Mutating a minibinder against a fungal ARM repeat protein

The target is an ARM repeat-containing protein from Fibularhizoctonia psychrophila.

Target sequence: MSSDLSSLLLASLHPASRKQAEQSLTALSVQPGFIGALLQLVLGEGTQDRSVRLSAGVYLKNVTKLRWEEDLNPIPDSDKVELRKALVPLMLLLSAPSDKTIRAQVAESISLIAELDFPERWPNFIDQLTTSFSPTDTTTNASVLDTARCIFATSRALVHSDALFSEIMTLLL

Starting binder: STRPGESPQERQSRIMARAALEVIRPGMKILRQNGATDEELREVGEKTVEAFGSPEMASKIADVFSYQTEIARAAQ

This is the structural model for those sequences.
Amino acid sequence: MSSDLSSLLLASLHPASRKQAEQSLTALSVQPGFIGALLQLVLGEGTQDRSVRLSAGVYLKNVTKLRWEEDLNPIPDSDKVELRKALVPLMLLLSAPSDKTIRAQVAESISLIAELDFPERWPNFIDQLTTSFSPTDTTTNASVLDTARCIFATSRALVHSDALFSEIMTLLL
Amino acid sequence: STRPGESPQERQSRIMARAALEVIRPGMKILRQNGATDEELREVGEKTVEAFGSPEMASKIADVFSYQTEIARAAQ
Repeated sequence: MSSDLSSLLLASLHPASRKQAEQSLTALSVQPGFIGALLQLVLGEGTQDRSVRLSAGVYLKNVTKLRWEEDLNPIPDSDKVELRKALVPLMLLLSAPSDKTIRAQVAESISLIAELDFPERWPNFIDQLTTSFSPTDTTTNASVLDTARCIFATSRALVHSDALFSEIMTLLL
Repeated sequence: STRPGESPQERQSRIMARAALEVIRPGMKILRQNGATDEELREVGEKTVEAFGSPEMASKIADVFSYQTEIARAAQ
């Protein structure tokens, strides 16, 4: 799976092979275990190429954005369960500043999934984030805060309320 | 949970915005406890305000936050 997946992701970067590579990726993405293989590439285990890691992160984000509720090419339920368990730990493993661009794709994926699944299908989402703060690791803490701001930015446009404004003011003062 | 006149999309956005603030608040407390500078805390606050989506409120909040930073520096 992962070496075949790496080749398809690289092929999807080139216009001449993109359409065929994306069709093959879609076919793989409906099979259980695809998400696990994709996340391994994002983390960088078994790959040395940053282009593969970033392409995997972008594919992950696009799948969550476009296919989370898709009937034609559904993401397997077992892979959705894996994503809800693994994405916050993965984001933390990508806390190094050199991984910021790849981590941003993971953070956006977290935000997109949580907007659909929290609280009913992802009830421990907030606990996953709040328990990730470290008393001593400022790099990890910055990653958690970046993700929280991504969640807020994704959600802010539809609601303005005095209660929400009051909480923002309390945070700042 | 459900508020009068609120669409399902508005409800979810409110829930998610509140969830993010529930993470940001303890995060800022930890940053302050670990010696984050006033500038670092201001940046977190300004980015949170920018995400709120009201330029008038963002300007007012940024002015208040900047004033508190100036007072803290003058007291040194």

All structures and effects here are computed by comparing predicted complexes, and none is measured.

Round 1 tests A17M, which leaves predicted affinity about where it was. In the binder's first helix, A17 touches target F152, and methionine also reaches target S155 and L164. Binder F52 loses L164 in the same model, so the longer side chain may mostly redistribute packing.

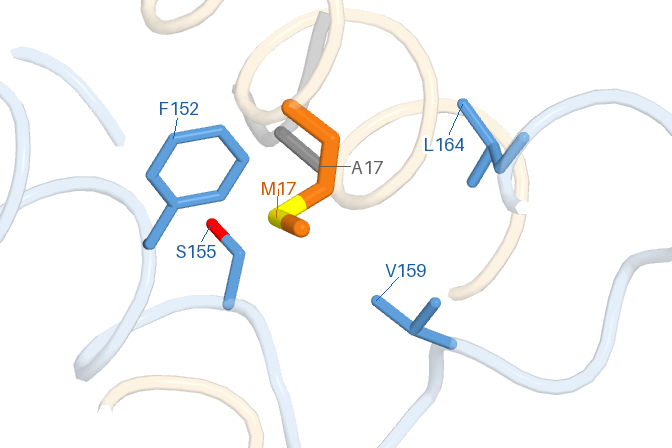
A17M near target F152, S155 and L164, with the old side chain gray, the new one orange and target residues blue. Each close-up shows one of several predicted models, with close polar atoms joined by dashes; the text counts only contacts that most of the models share.

Round 2 tries A51V/Q68H, and the predicted effect is neutral. In helix 2, valine meets target F152, replacing alanine's contact with target A153 and its backbone hydrogen bond to R156. In helix 3, H68 gains a hydrogen bond to the target's L172 backbone. These exchanges may cancel.

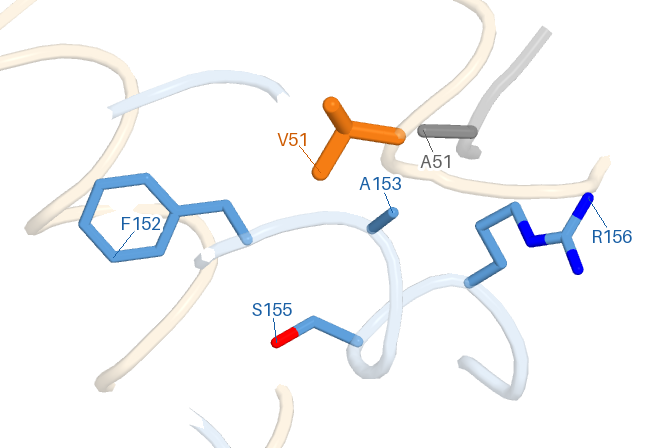
A51V with target F152, A153 and R156.

In round 3, A17Q/L21F makes little difference to predicted binding. Q17 leaves target F152 for L158 and a hydrogen bond to the V159 backbone. Its helix 1 neighbour F21 keeps target L164 but trades F152 and I168 for E167. The starting design remains the current lead.

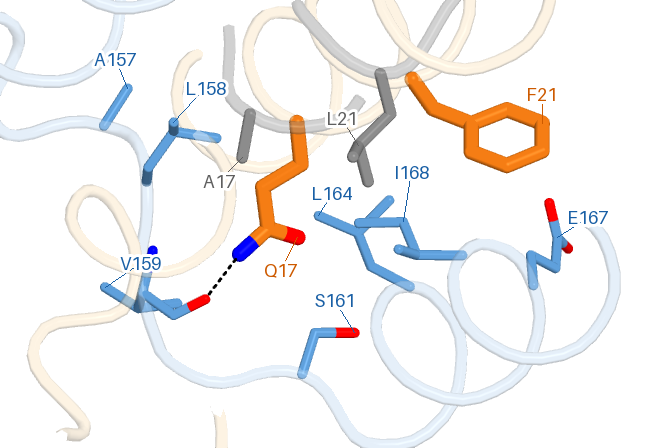
A17Q and L21F with target L158, V159, L164 and E167.

Round 4 introduces R11Y, which is predicted to impair binding. R11, early in helix 1, forms a salt bridge with target E120. Tyrosine has no positive charge to offer and finds no lasting contact, which probably explains the loss.

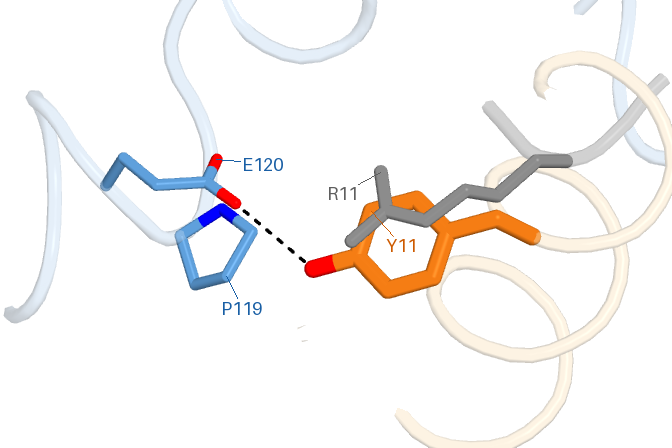
R11Y beside target P119 and E120.

Round 5 makes P26K/A58P, and predicted affinity rises. P26 only grazes target T130, whereas lysine lies against it, and removing a proline from within helix 1 may also steady that helix. Position 58, near the start of helix 3, has no consistent target contact before or after. Neither mutation can be credited alone, and both enter the current lead.

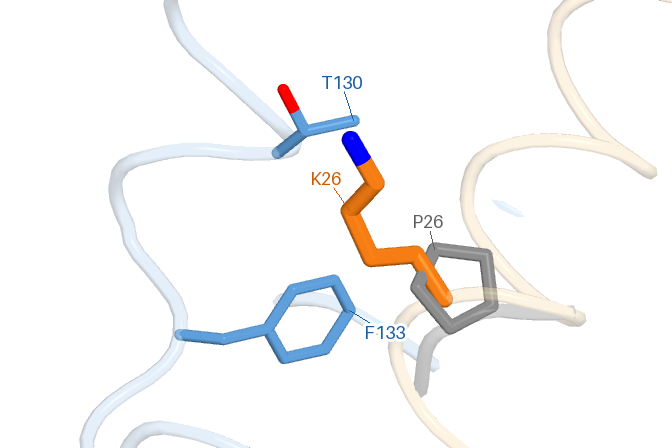
P26K beside target T130 and F133.

In round 6, A20M has no clear predicted effect. A20, in helix 1, touches target I151 and F152, and methionine extends to F125, L129 and A148 as well. However, the binder shifts, and its S13 and M16 lose their contacts with target E115, perhaps offsetting the extra hydrophobic packing. The mutation is not kept.

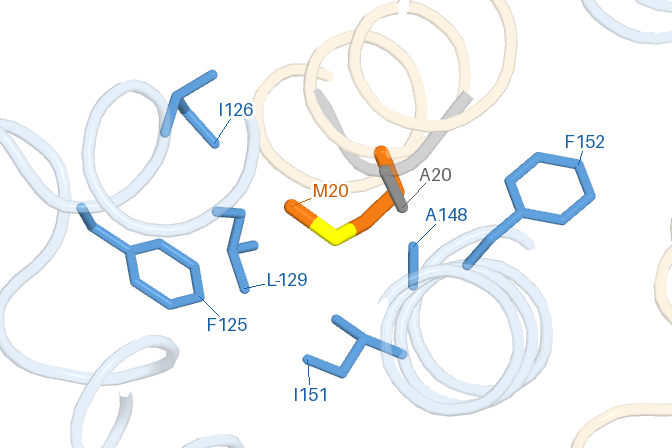
A20M among target F125, L129, A148, I151 and F152.

Round 7 pairs N34W/A51W, and the predicted effect is negative. At the end of helix 1, tryptophan lies against target S134 and P135 but gives up asparagine's hydrogen bond to the P135 backbone. W51 loses the backbone hydrogen bond to target R156 and gains nothing steady. The binder shifts, and either bulky ring could be responsible.

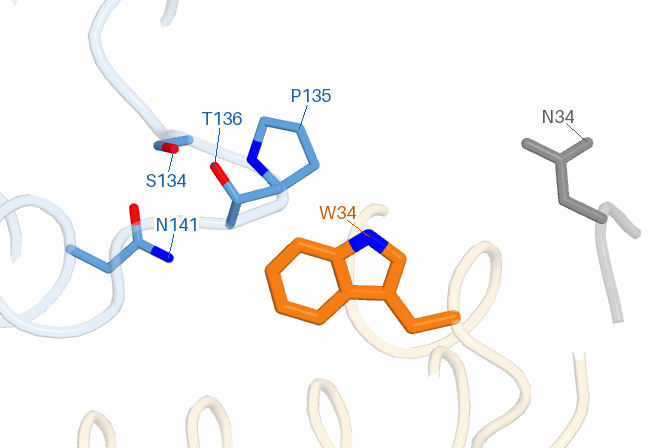
N34W near target S134 and P135, with the old binder laid onto the new pose.

Round 8 tests F52V, which is predicted to improve binding. In helix 2, phenylalanine touches target F152, L164, F165 and I168, while valine retains only F152. Binder M16 gains target I151, and binder A51 gains F152. The contacts do not readily explain the result, though a smaller residue may let the helices settle better. F52V joins the current lead.

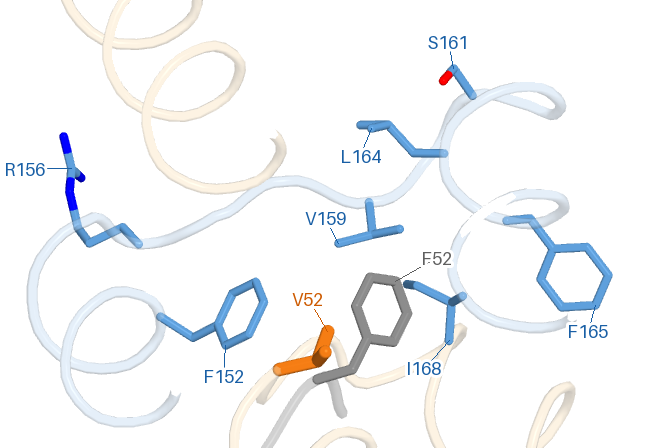
F52V with target F152, L164, F165 and I168.

With I15V/A51G in round 9, predicted affinity falls. V15, in helix 1, preserves isoleucine's contact with target F118. Glycine loses alanine's contacts with target R149 and F152, and binder V52 also lets go of F152. Lost packing and glycine's poor helix propensity make A51G the likelier cause, but it is not tested alone.

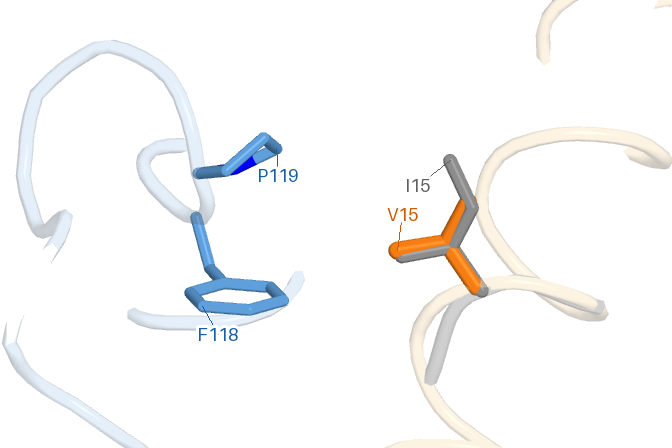
I15V beside target F118 and P119.

Round 10 combines A20M/L21Q, which is predicted to boost binding greatly. M20 keeps target F152 but not I151, and Q21 leaves target F152, E167 and I168 for L171. The binder shifts, bringing its R3 into a salt bridge with target E167 and its R14 against the same residue. Since A20M alone was neutral before F52V, the gain may come from L21Q or from the combination, plausibly through the new placement. Both mutations pass into the current lead.

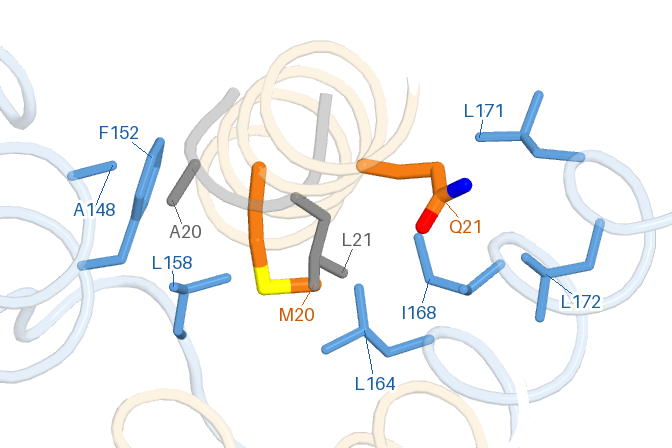
A20M and L21Q with target F152, I168 and L171.

In round 11, P55A/A62V sends predicted affinity sharply down. P55, in the loop before helix 3, only brushes target H160, and alanine loses even that. V62 keeps alanine's contact with target R149 and adds A153. These small changes do not account for the drop, though a looser loop or crowding by valine might.

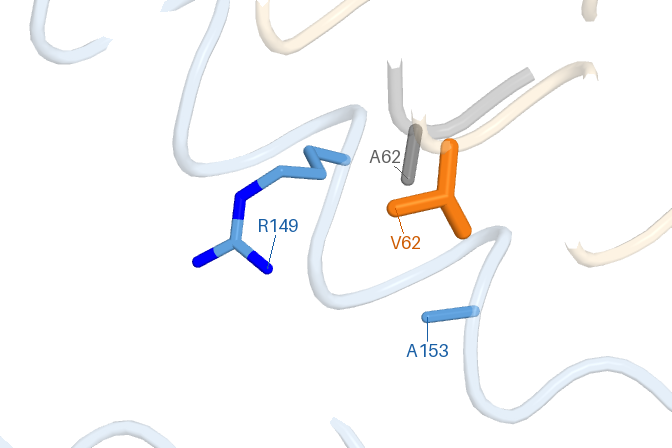
A62V beside target R149 and A153.

Round 12 tries A19L/S54E, and the predicted effect is strongly negative. In the current lead, A19 of helix 1 sits against target F118 and I126, while loop residue S54 hardly reaches target H160. The mutant cannot be placed reliably on the target, so its contacts are unknown and the cause remains open.

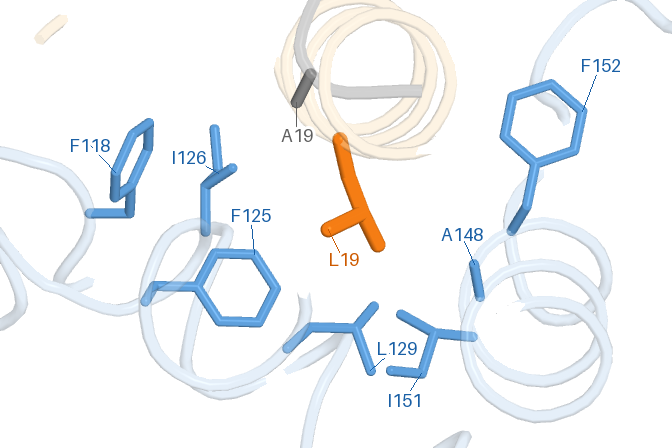
A19L with target F118, I126 and F152.

Round 13 makes V49I/V52P, which is predicted to diminish binding severely. Isoleucine loosens valine's contact with target M169. V52 had been resting against target F165 and I168, with a backbone hydrogen bond to H160, and proline loses all of this, possibly by distorting helix 2. The binder shifts, and its R3 and R14 leave target E167.

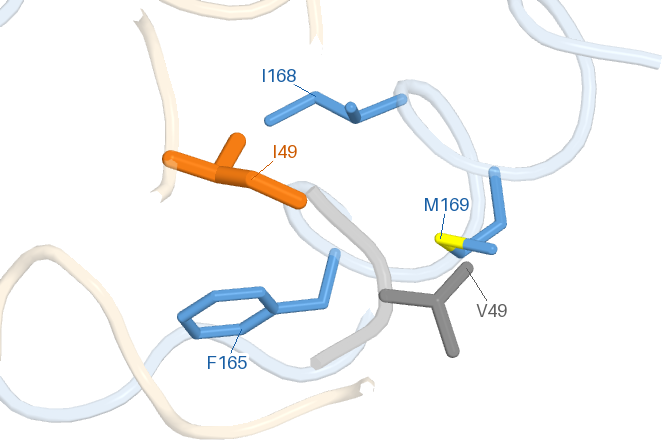
V49I near target F165, I168 and M169, with the old binder laid onto the new pose.

Round 14 tests R11I, and predicted affinity falls steeply. The salt bridge with target E120 disappears, isoleucine makes no stable contact, and the binder adopts a different pose. Together with R11Y, this suggests that the charge pair helps to anchor helix 1.

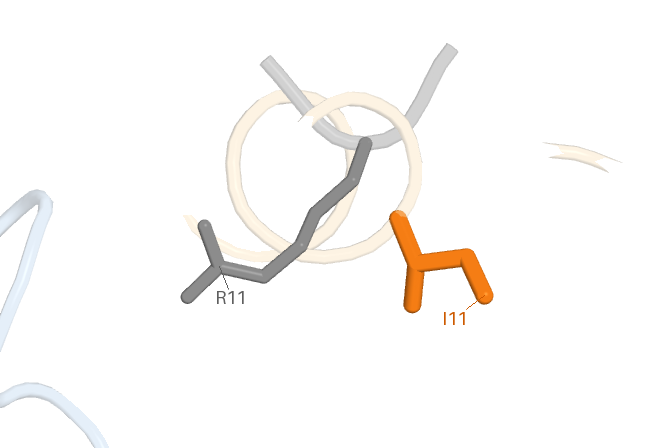
R11I, with the old binder laid onto the new pose and no target residue close enough to draw.

In round 15, P58V is predicted to impair binding heavily. Proline only skims target A153, and valine only skims F165, yet the binder moves and its R3 and R14 again lose target E167. Proline probably matters by shaping the start of helix 3 more than through direct contact.

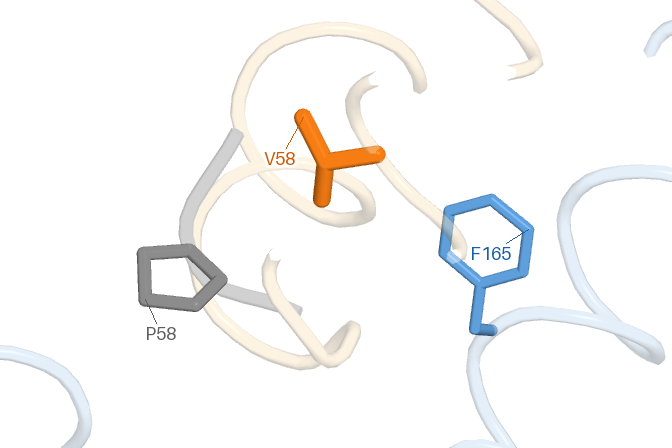
P58V near target F165, with the old binder laid onto the new pose.

Round 16 introduces A19W, and the predicted effect is negative. Tryptophan keeps target I126, drops F118 and reaches F125, L129, I151 and F152. Meanwhile, binder R18 loses its packing against target E167, and binder V23 loses F152. The ring seems to gain hydrophobic contact at its neighbours' expense.

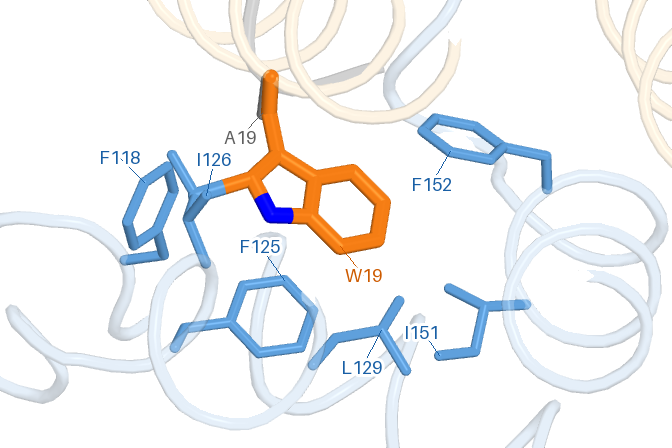
A19W among target F118, F125, I126, L129, I151 and F152.

Round 17 pairs G53A/P58A, and predicted affinity drops markedly. At the end of helix 2, A53 rests against target F165, which glycine scarcely reached, while A58 has no firm contact. The binder shifts, and its R3 and R14 part from target E167. The resemblance to P58V points to the missing proline, although G53A may contribute.

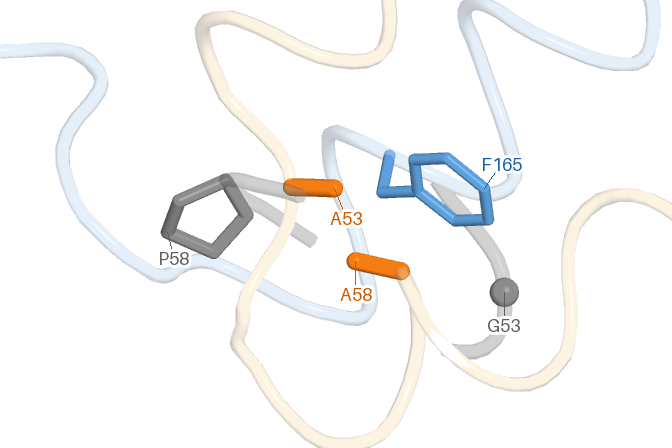
G53A and P58A with target F165, and the old binder laid onto the new pose.

The best design is the one from round 10, carrying A20M/L21Q/P26K/F52V/A58P. It has a confidently modelled interface and is predicted to bind far better than the start.

Final binder: STRPGESPQERQSRIMARAMQEVIRKGMKILRQNGATDEELREVGEKTVEAVGSPEMPSKIADVFSYQTEIARAAQ

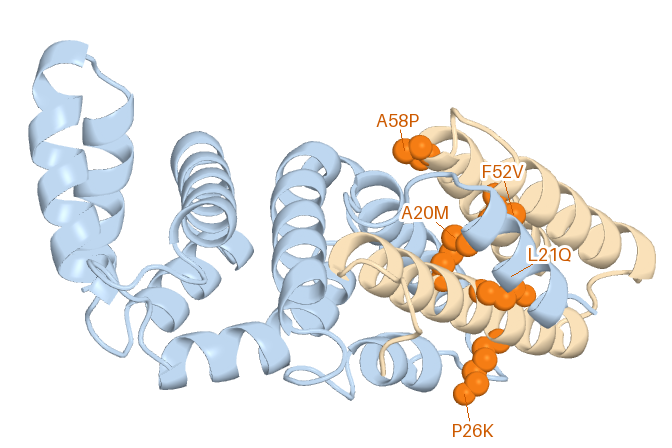
The final complex, with the target pale blue, the binder pale orange and side chains that differ from the start as orange spheres.

Against this target, the predictions favor a hydrophobic face on helix 1, with binder I15, M16, A19, M20 and V23 covering target F118, I126 and F152. Binder V49 and V52 meet target M169, F165 and I168, while binder M57, I61 and F65 cover the surface around target L158 and F152.

Around this core, they favor arginine at binder position 11 for target E120, and R3 and R18 for target E167. Binder Q12 and N34 supply hydrogen bonds to the target backbone. Q21 is favored alongside M20, and K26 alongside P58, a proline that appears to matter despite hardly touching the target.

The predictions also favor modest side chains at binder positions 19 and 52, alanine and valine respectively, and extra contacts alone are a poor guide. They argue against replacing R11 with an uncharged residue, removing P58 or putting tryptophan at 19. With less certainty, because these changes came in pairs, they discourage leucine at 19, glycine or tryptophan at 51, proline at 52 and changes to the turn between helices 2 and 3.